# Shaping a minibinder for an AvrLm4-7 domain protein

A phenylalanine sits on a strand at the heart of this binding site, near nonpolar side chains from a helix. It belongs to the target, an avirulence effector AvrLm4-7 domain-containing protein from the Colletotrichum acutatum species complex. Believable as they may be, all structures and binding outcomes here are computed rather than measured.

Target sequence: MKPTTFLAVMAIAGSGVNADCFPKGMIGHYGTWLKQKVTAVGADRLSLVCMAIAGAAKEAFVGEESRTFCMQEQDGLKWDFSIKNLNSGNRVLGQAECMSGLSKEAYNCYRGGRTSYWNWEYASDPNAGSCMGK

Starting minibinder, 93 residues: DDDDDEEELEILFQIVLSIFKKLIKKGSDKIRFPFKIFFENGEEFEFSLSYNKEKVEEEFKEFLKRQKKLIISLIKELAKNIDKIYFSFDDDD

Each variant is made from the incumbent, the best design so far, and compared with it. Replacements are always in the binder.

## 1. Isoleucine in place of Asn81

Q: Asn81, on helix 2, grazes target Ala40 and Val41. Which is predicted to bind more strongly, the isoleucine variant or the incumbent?

A: The incumbent. The variant cannot be placed reliably on the target; perhaps a beta-branched side chain fits this helical position poorly.

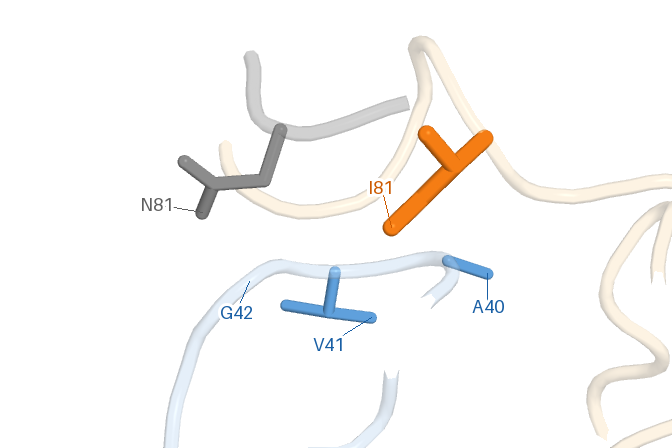
Isoleucine (orange) in place of Asn81 (gray), overlaid on the earlier pose, with target Ala40, Val41 and Gly42 in blue. Here and below, any dashes link polar atoms that lie close in one sampled model; the description keeps to bonds found in a majority of the models.

## 2. Glutamate in place of Ser50

Q: Ser50, on strand 2, brushes target Arg67 and Thr68. If built, would the glutamate variant outbind the incumbent?

A: Probably not; they are predicted to be even. Glutamate only skims target Thr68, apparently adding little.

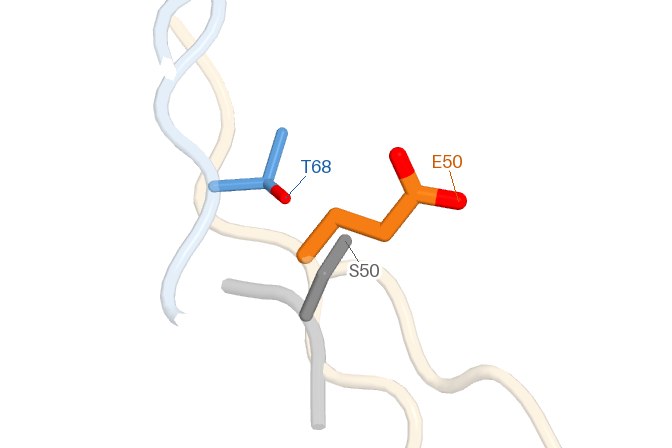
Glutamate in place of Ser50, with target Thr68.

## 3. Alanine in place of Arg32

Q: Arg32, on strand 1, hydrogen-bonds to the target backbone at Cys131 and Gly133 and rests against Lys134. Is the alanine variant a stronger binder?

A: No, it is modelled as equivalent. Alanine keeps no lasting contact, suggesting that arginine's bonds are dispensable here.

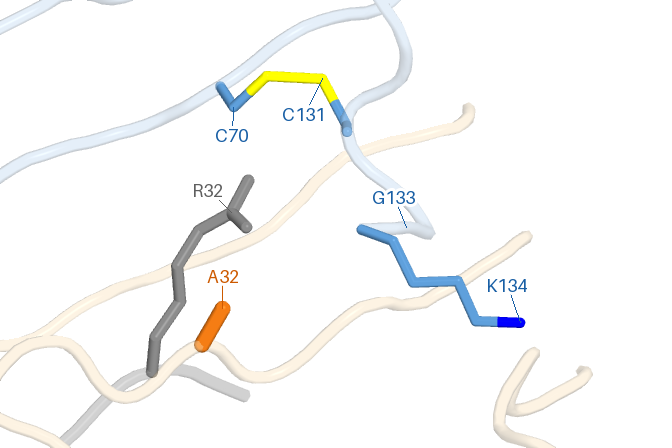
Alanine in place of Arg32, with target Cys131, Gly133 and Lys134.

## 4. Serine in place of Lys55

Q: Lys55, in a loop, just reaches target Glu64. Is serine affinity-enhancing, affinity-reducing or neutral?

A: Neutral, by prediction. Serine grazes target Glu64 and Ser66, so the position seems peripheral.

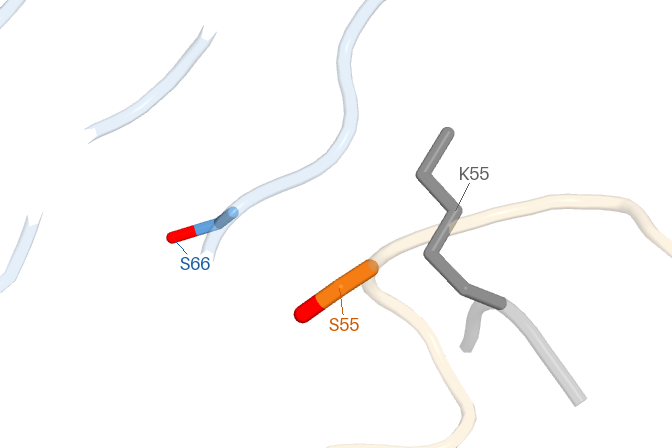
Serine in place of Lys55, with target Ser66 and the old binder overlaid on the new pose.

## 5. Leucine in place of Phe39

Q: Phe39, on strand 1, lies against target Ala40 and Val41. What is leucine's net effect on binding?

A: A predicted loss, with no dependable arrangement of the complex. Leucine is also nonpolar, but may cover this target loop less well than a ring.

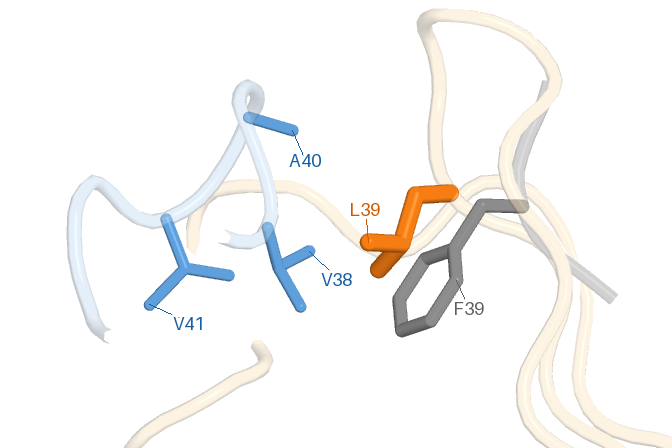
Leucine in place of Phe39, with target Val38, Ala40 and Val41.

## 6. Valine in place of Ser50

Q: Ser50 lightly touches target Arg67 and Thr68. Is the valine variant likely to gain or lose affinity?

A: Neither; affinity is expected to hold, and the incumbent stays. Valine meets target Thr68 and their backbones hydrogen-bond, without evident benefit.

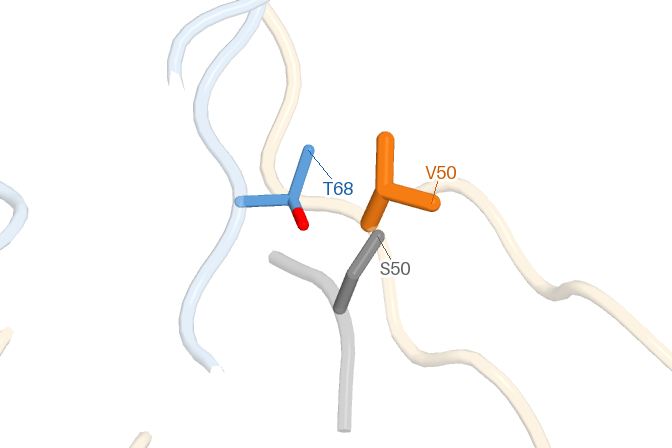
Valine in place of Ser50, with target Thr68.

## 7. Serine in place of Arg32

Q: Arg32 engages target Cys131, Gly133 and Lys134. Which binds more strongly, the serine variant or the incumbent?

A: Neither, in the prediction. Serine makes no persistent contact, again suggesting that this grip on the target's tail is optional.

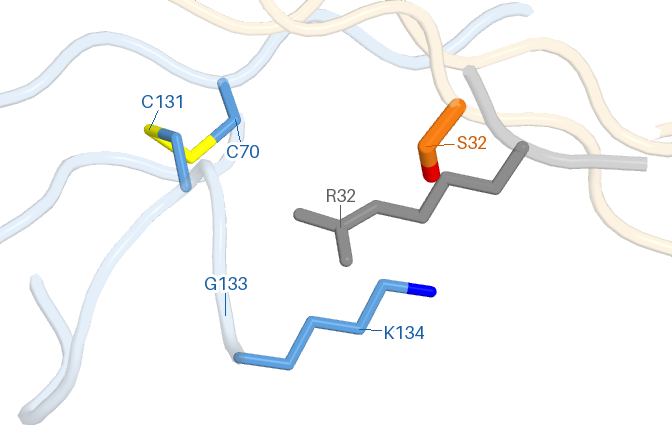
Serine in place of Arg32, with target Cys131, Gly133 and Lys134.

## 8. Glutamate in place of Phe47

Q: Phe47, on strand 2, presses against the target's central Phe69. Would a glutamate variant beat the incumbent?

A: Probably not; it is predicted to fall short. Its placement is uncertain, plausibly because burying a charge against an aromatic face is costly.

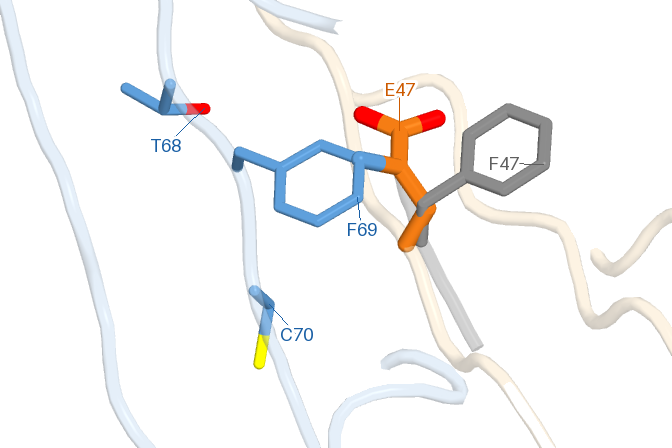
Glutamate in place of Phe47, with target Thr68, Phe69 and Cys70.

## 9. Tyrosine in place of Asn81

Q: Asn81 scarcely reaches target Ala40 and Val41. Is the tyrosine variant a stronger binder?

A: Yes, it is predicted to be stronger and becomes the incumbent. Tyrosine settles against both residues, and binder Phe39 gains contact with target Val38. A broad ring may cover this loop as neither asparagine nor isoleucine can.

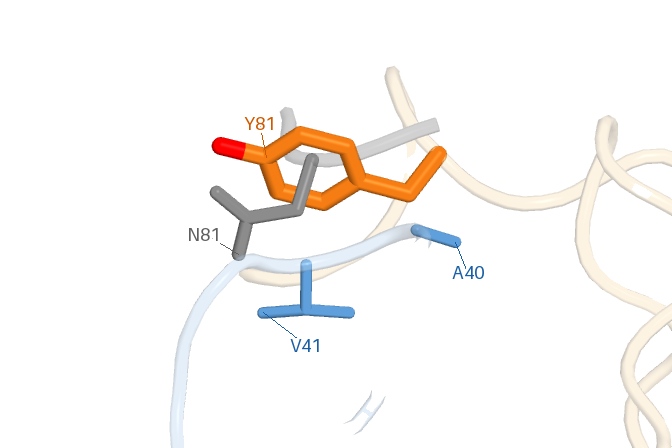
Tyrosine in place of Asn81, with target Ala40 and Val41.

## 10. Valine in place of Phe39

Q: Phe39 now covers target Val38, Ala40 and Val41. Does valine enhance affinity, reduce it or leave it alone?

A: It sharply reduces predicted affinity, and no credible binding position emerges. Together with the leucine result, this suggests a need for aromatic bulk.

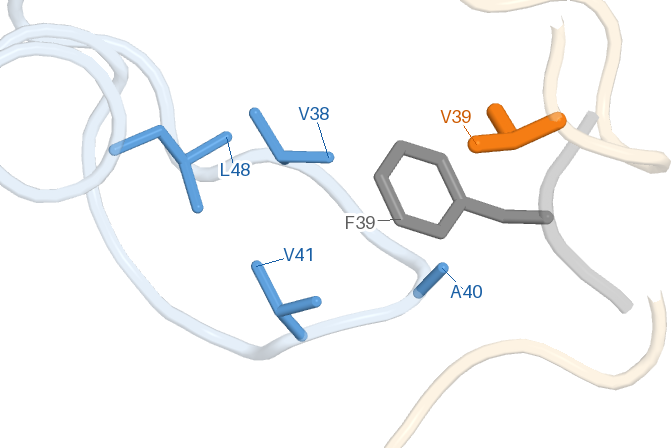
Valine in place of Phe39, with target Val38, Ala40, Val41 and Leu48.

## 11. Glutamate in place of Ser88

Q: Ser88, on strand 3, brushes target Met132. What net change in binding does glutamate bring?

A: A computed gain, so it is carried forward. Glutamate lies against target Met132, probably using the nonpolar part of its longer side chain. Elsewhere, binder Arg32 and Glu43 gain hydrogen bonds to the target's Cys131 backbone and Thr39, respectively, and binder Phe47 reaches target Leu48.

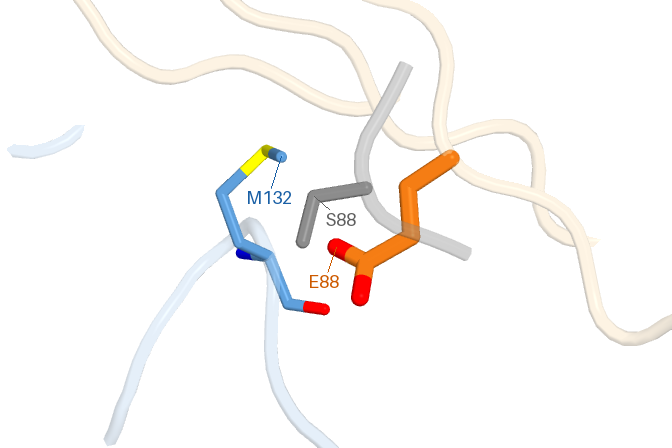
Glutamate in place of Ser88, with target Met132.

## 12. Asparagine in place of Glu43, lysine in place of Arg66

Q: Glu43, on strand 2, touches target Val38 and hydrogen-bonds to target Thr39 and Ala40. Arg66, on helix 2, contacts target Glu59 and Val62 and forms a salt bridge with target Glu65. With asparagine and lysine, respectively, is affinity likely to rise or fall?

A: It is expected to fall steeply. The complex cannot be modelled with confidence, and this variant alone cannot apportion the blame.

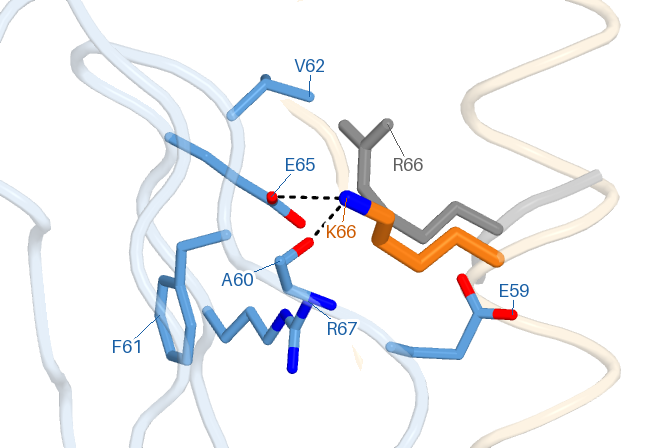
Lysine in place of Arg66, with target Glu59, Val62, Glu65 and Arg67.

## 13. Isoleucine in place of Arg32

Q: Arg32 bonds to the target backbone at Cys131 and Gly133. Which binds more strongly, the isoleucine variant or the incumbent?

A: The prediction favors the incumbent. Isoleucine has no stable contact, but neither do alanine and serine, so lost bonds alone cannot explain it. Its branched shape or the changed incumbent may matter.

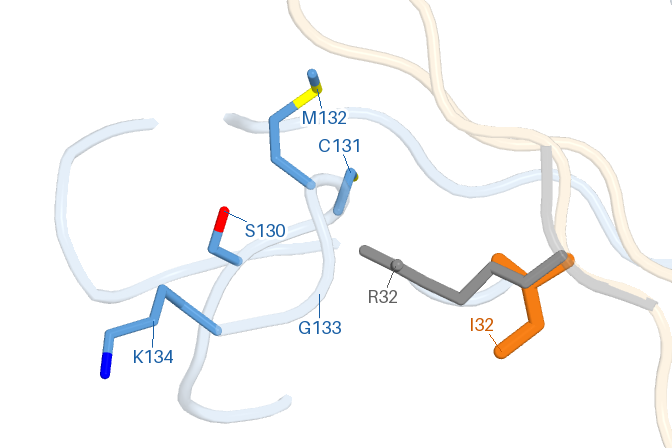
Isoleucine in place of Arg32, with target Ser130 through Lys134.

## 14. Leucine in place of Phe39, glutamate in place of Leu70

Q: Phe39 covers target Val38, Ala40 and Val41, while Leu70, on helix 2, leans on target Arg67. Would a variant with leucine and glutamate, respectively, outbind the incumbent?

A: Probably not; it is predicted to fall far short, without a trustworthy placement. The ring's loss, unfavorable in variant 5, probably contributes; glutamate's share is unknown.

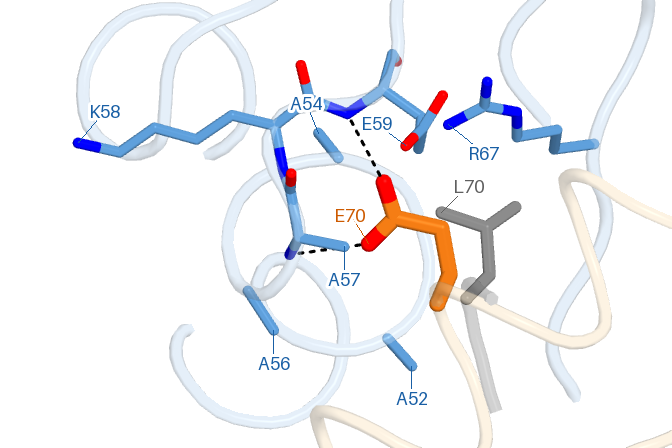
Glutamate in place of Leu70, with target Ala52, Glu59 and Arg67.

## 15. Aspartate in place of Glu77

Q: Glu77, on helix 2, skims target Met51 and Ala56. Is the aspartate variant a stronger binder?

A: No, it is modelled as weaker. Aspartate grazes only Met51, and binder Ser73 loses contact with target Ala56. The charge is unchanged, so shorter reach or poorer helix formation may be responsible.

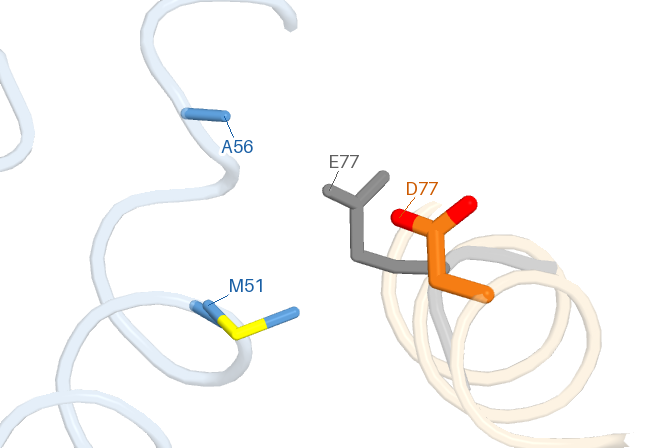
Aspartate in place of Glu77, with target Met51 and Ala56.

## 16. Isoleucine in place of Glu43

Q: Glu43 lies along target Val38 and Thr39, bonding to Thr39's side chain and the target backbone at Thr39 and Ala40. Is isoleucine affinity-enhancing, affinity-reducing or neutral?

A: Strongly affinity-reducing, by prediction, with no convincing bound arrangement. Its side chain cannot accept hydrogen bonds, which probably leaves this loop unanchored.

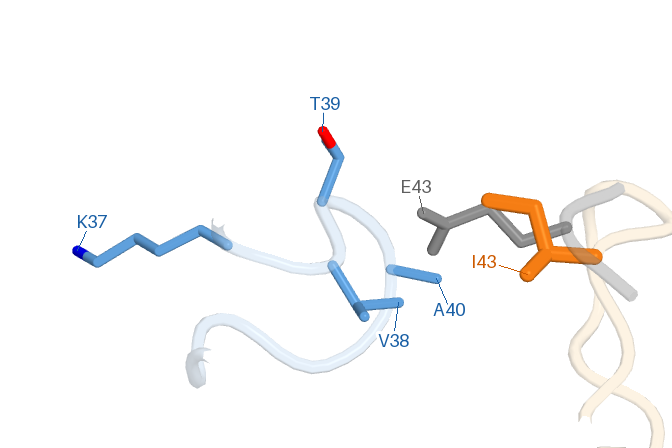
Isoleucine in place of Glu43, with target Lys37 through Ala40.

## 17. Lysine in place of Arg66

Q: Arg66 rests against target Glu59, Val62 and its salt-bridge partner Glu65, near the target's like-charged Arg67. What is the net effect of lysine alone?

A: A large predicted loss. Lysine keeps the salt bridge and Glu59 contact and stays near Arg67, but no longer packs against Val62 or Glu65. Other contacts shift both ways, with binder Phe35 and Phe47 leaving target Phe69 and Leu48, respectively. Arginine's broad, flat tip seems to offer something beyond charge.

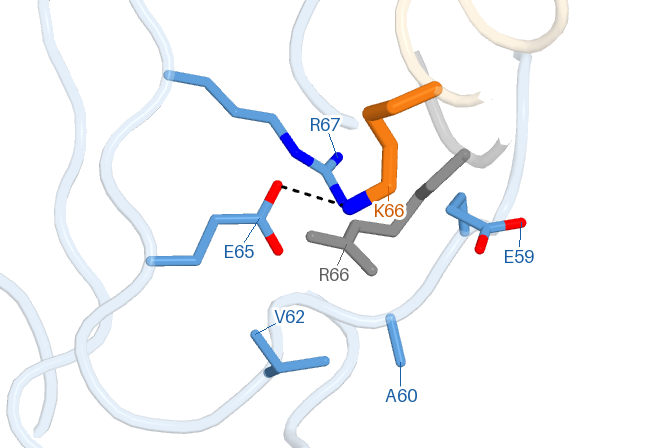
Lysine in place of Arg66, with target Glu59, Val62, Glu65 and Arg67.

## 18. Glutamine in place of Glu46, methionine in place of Ile71

Q: Glu46, on strand 2, pairs its backbone with target Gln72 and touches target Met132; Ile71, on helix 2, has no sustained target contact. With glutamine and methionine, respectively, is affinity likely to rise or fall?

A: It is expected to rise, and both replacements are kept. Glutamine retains those contacts and also nestles against Gln72, while binder Met71 still lacks a steady partner. Binder Lys69 and Glu77 gain packing with target Glu59 and Met51, respectively, though binder Arg66 loses packing with target Glu65. Removing a charge or repacking the binder might help, but neither replacement is tested alone.

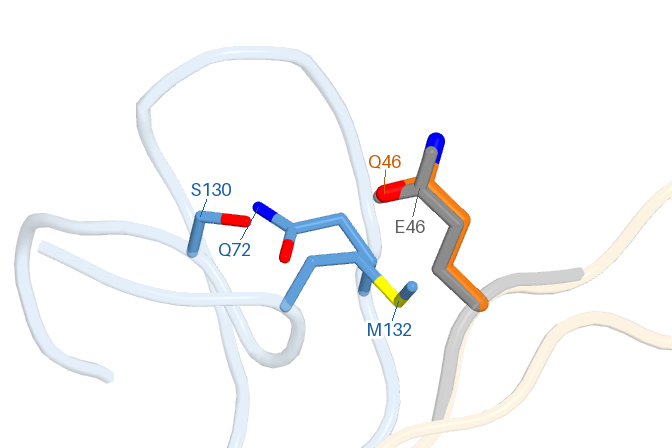
Glutamine in place of Glu46, with target Gln72, Ser130 and Met132.

## 19. Proline in place of Asn52, arginine in place of Lys69

Q: Asn52, on strand 2, has no regular target contact; Lys69, on helix 2, touches target Glu59 and forms a salt bridge with it. Which binds more strongly, the variant with proline and arginine or the incumbent?

A: The incumbent, by a wide predicted margin. Arginine preserves the Glu59 interactions, but binder Ser50 loses packing with target Thr68, and binder Val56 and Gln67 lose contacts with target Glu65. Proline may distort the strand, though its effect is not isolated.

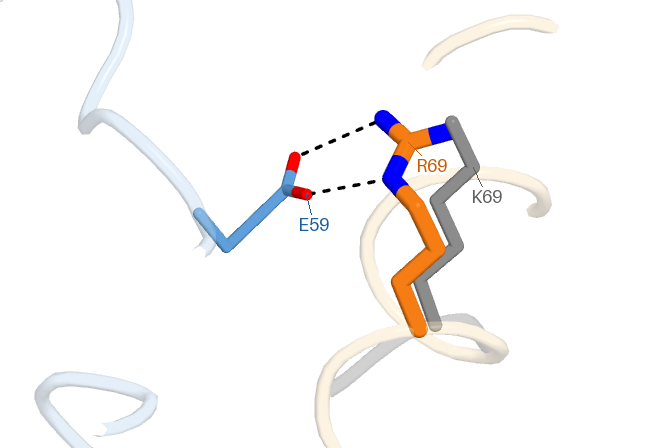
Arginine in place of Lys69, with target Glu59.

## What this target wants

Variant 18 is the overall best, predicted to bind far better than the start through a confidently modelled interface. It carries Gln46, Met71, Tyr81 and Glu88.

Final sequence: DDDDDEEELEILFQIVLSIFKKLIKKGSDKIRFPFKIFFENGEEFQFSLSYNKEKVEEEFKEFLKRQKKLMISLIKELAKYIDKIYFEFDDDD

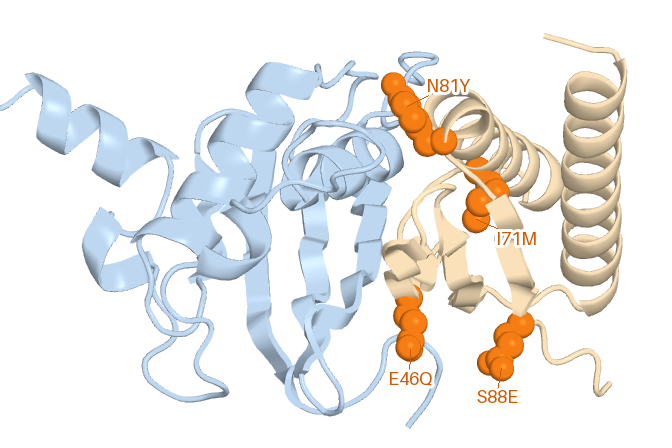
The final complex, with the target pale blue, the binder pale orange and side chains that differ from the start as orange spheres.

The predictions favor aromatic rings at binder positions 39 and 81, over the target's Val38 to Val41 loop, and at binder position 47, against target Phe69, Leu48 and Met71. The main polar anchors appear to be binder Glu43, bonding to that loop's backbone, and binder Arg66, spanning target Glu59, Val62 and Glu65. Glutamate is also preferred at binder positions 77 and 88, each beside a target methionine, and binder Gln46 and Met71 are favored as a pair.

Binder positions 50 and 55 tolerate the replacements tried, and position 32 accepts alanine or serine in the starting design. The predictions argue against shrinking the binder's Phe39, putting glutamate at 47, placing isoleucine at 32, 43 or 81, and combining Pro52 with Arg69. They also disfavor lysine at 66 and aspartate at 77, where matching the charge is not enough.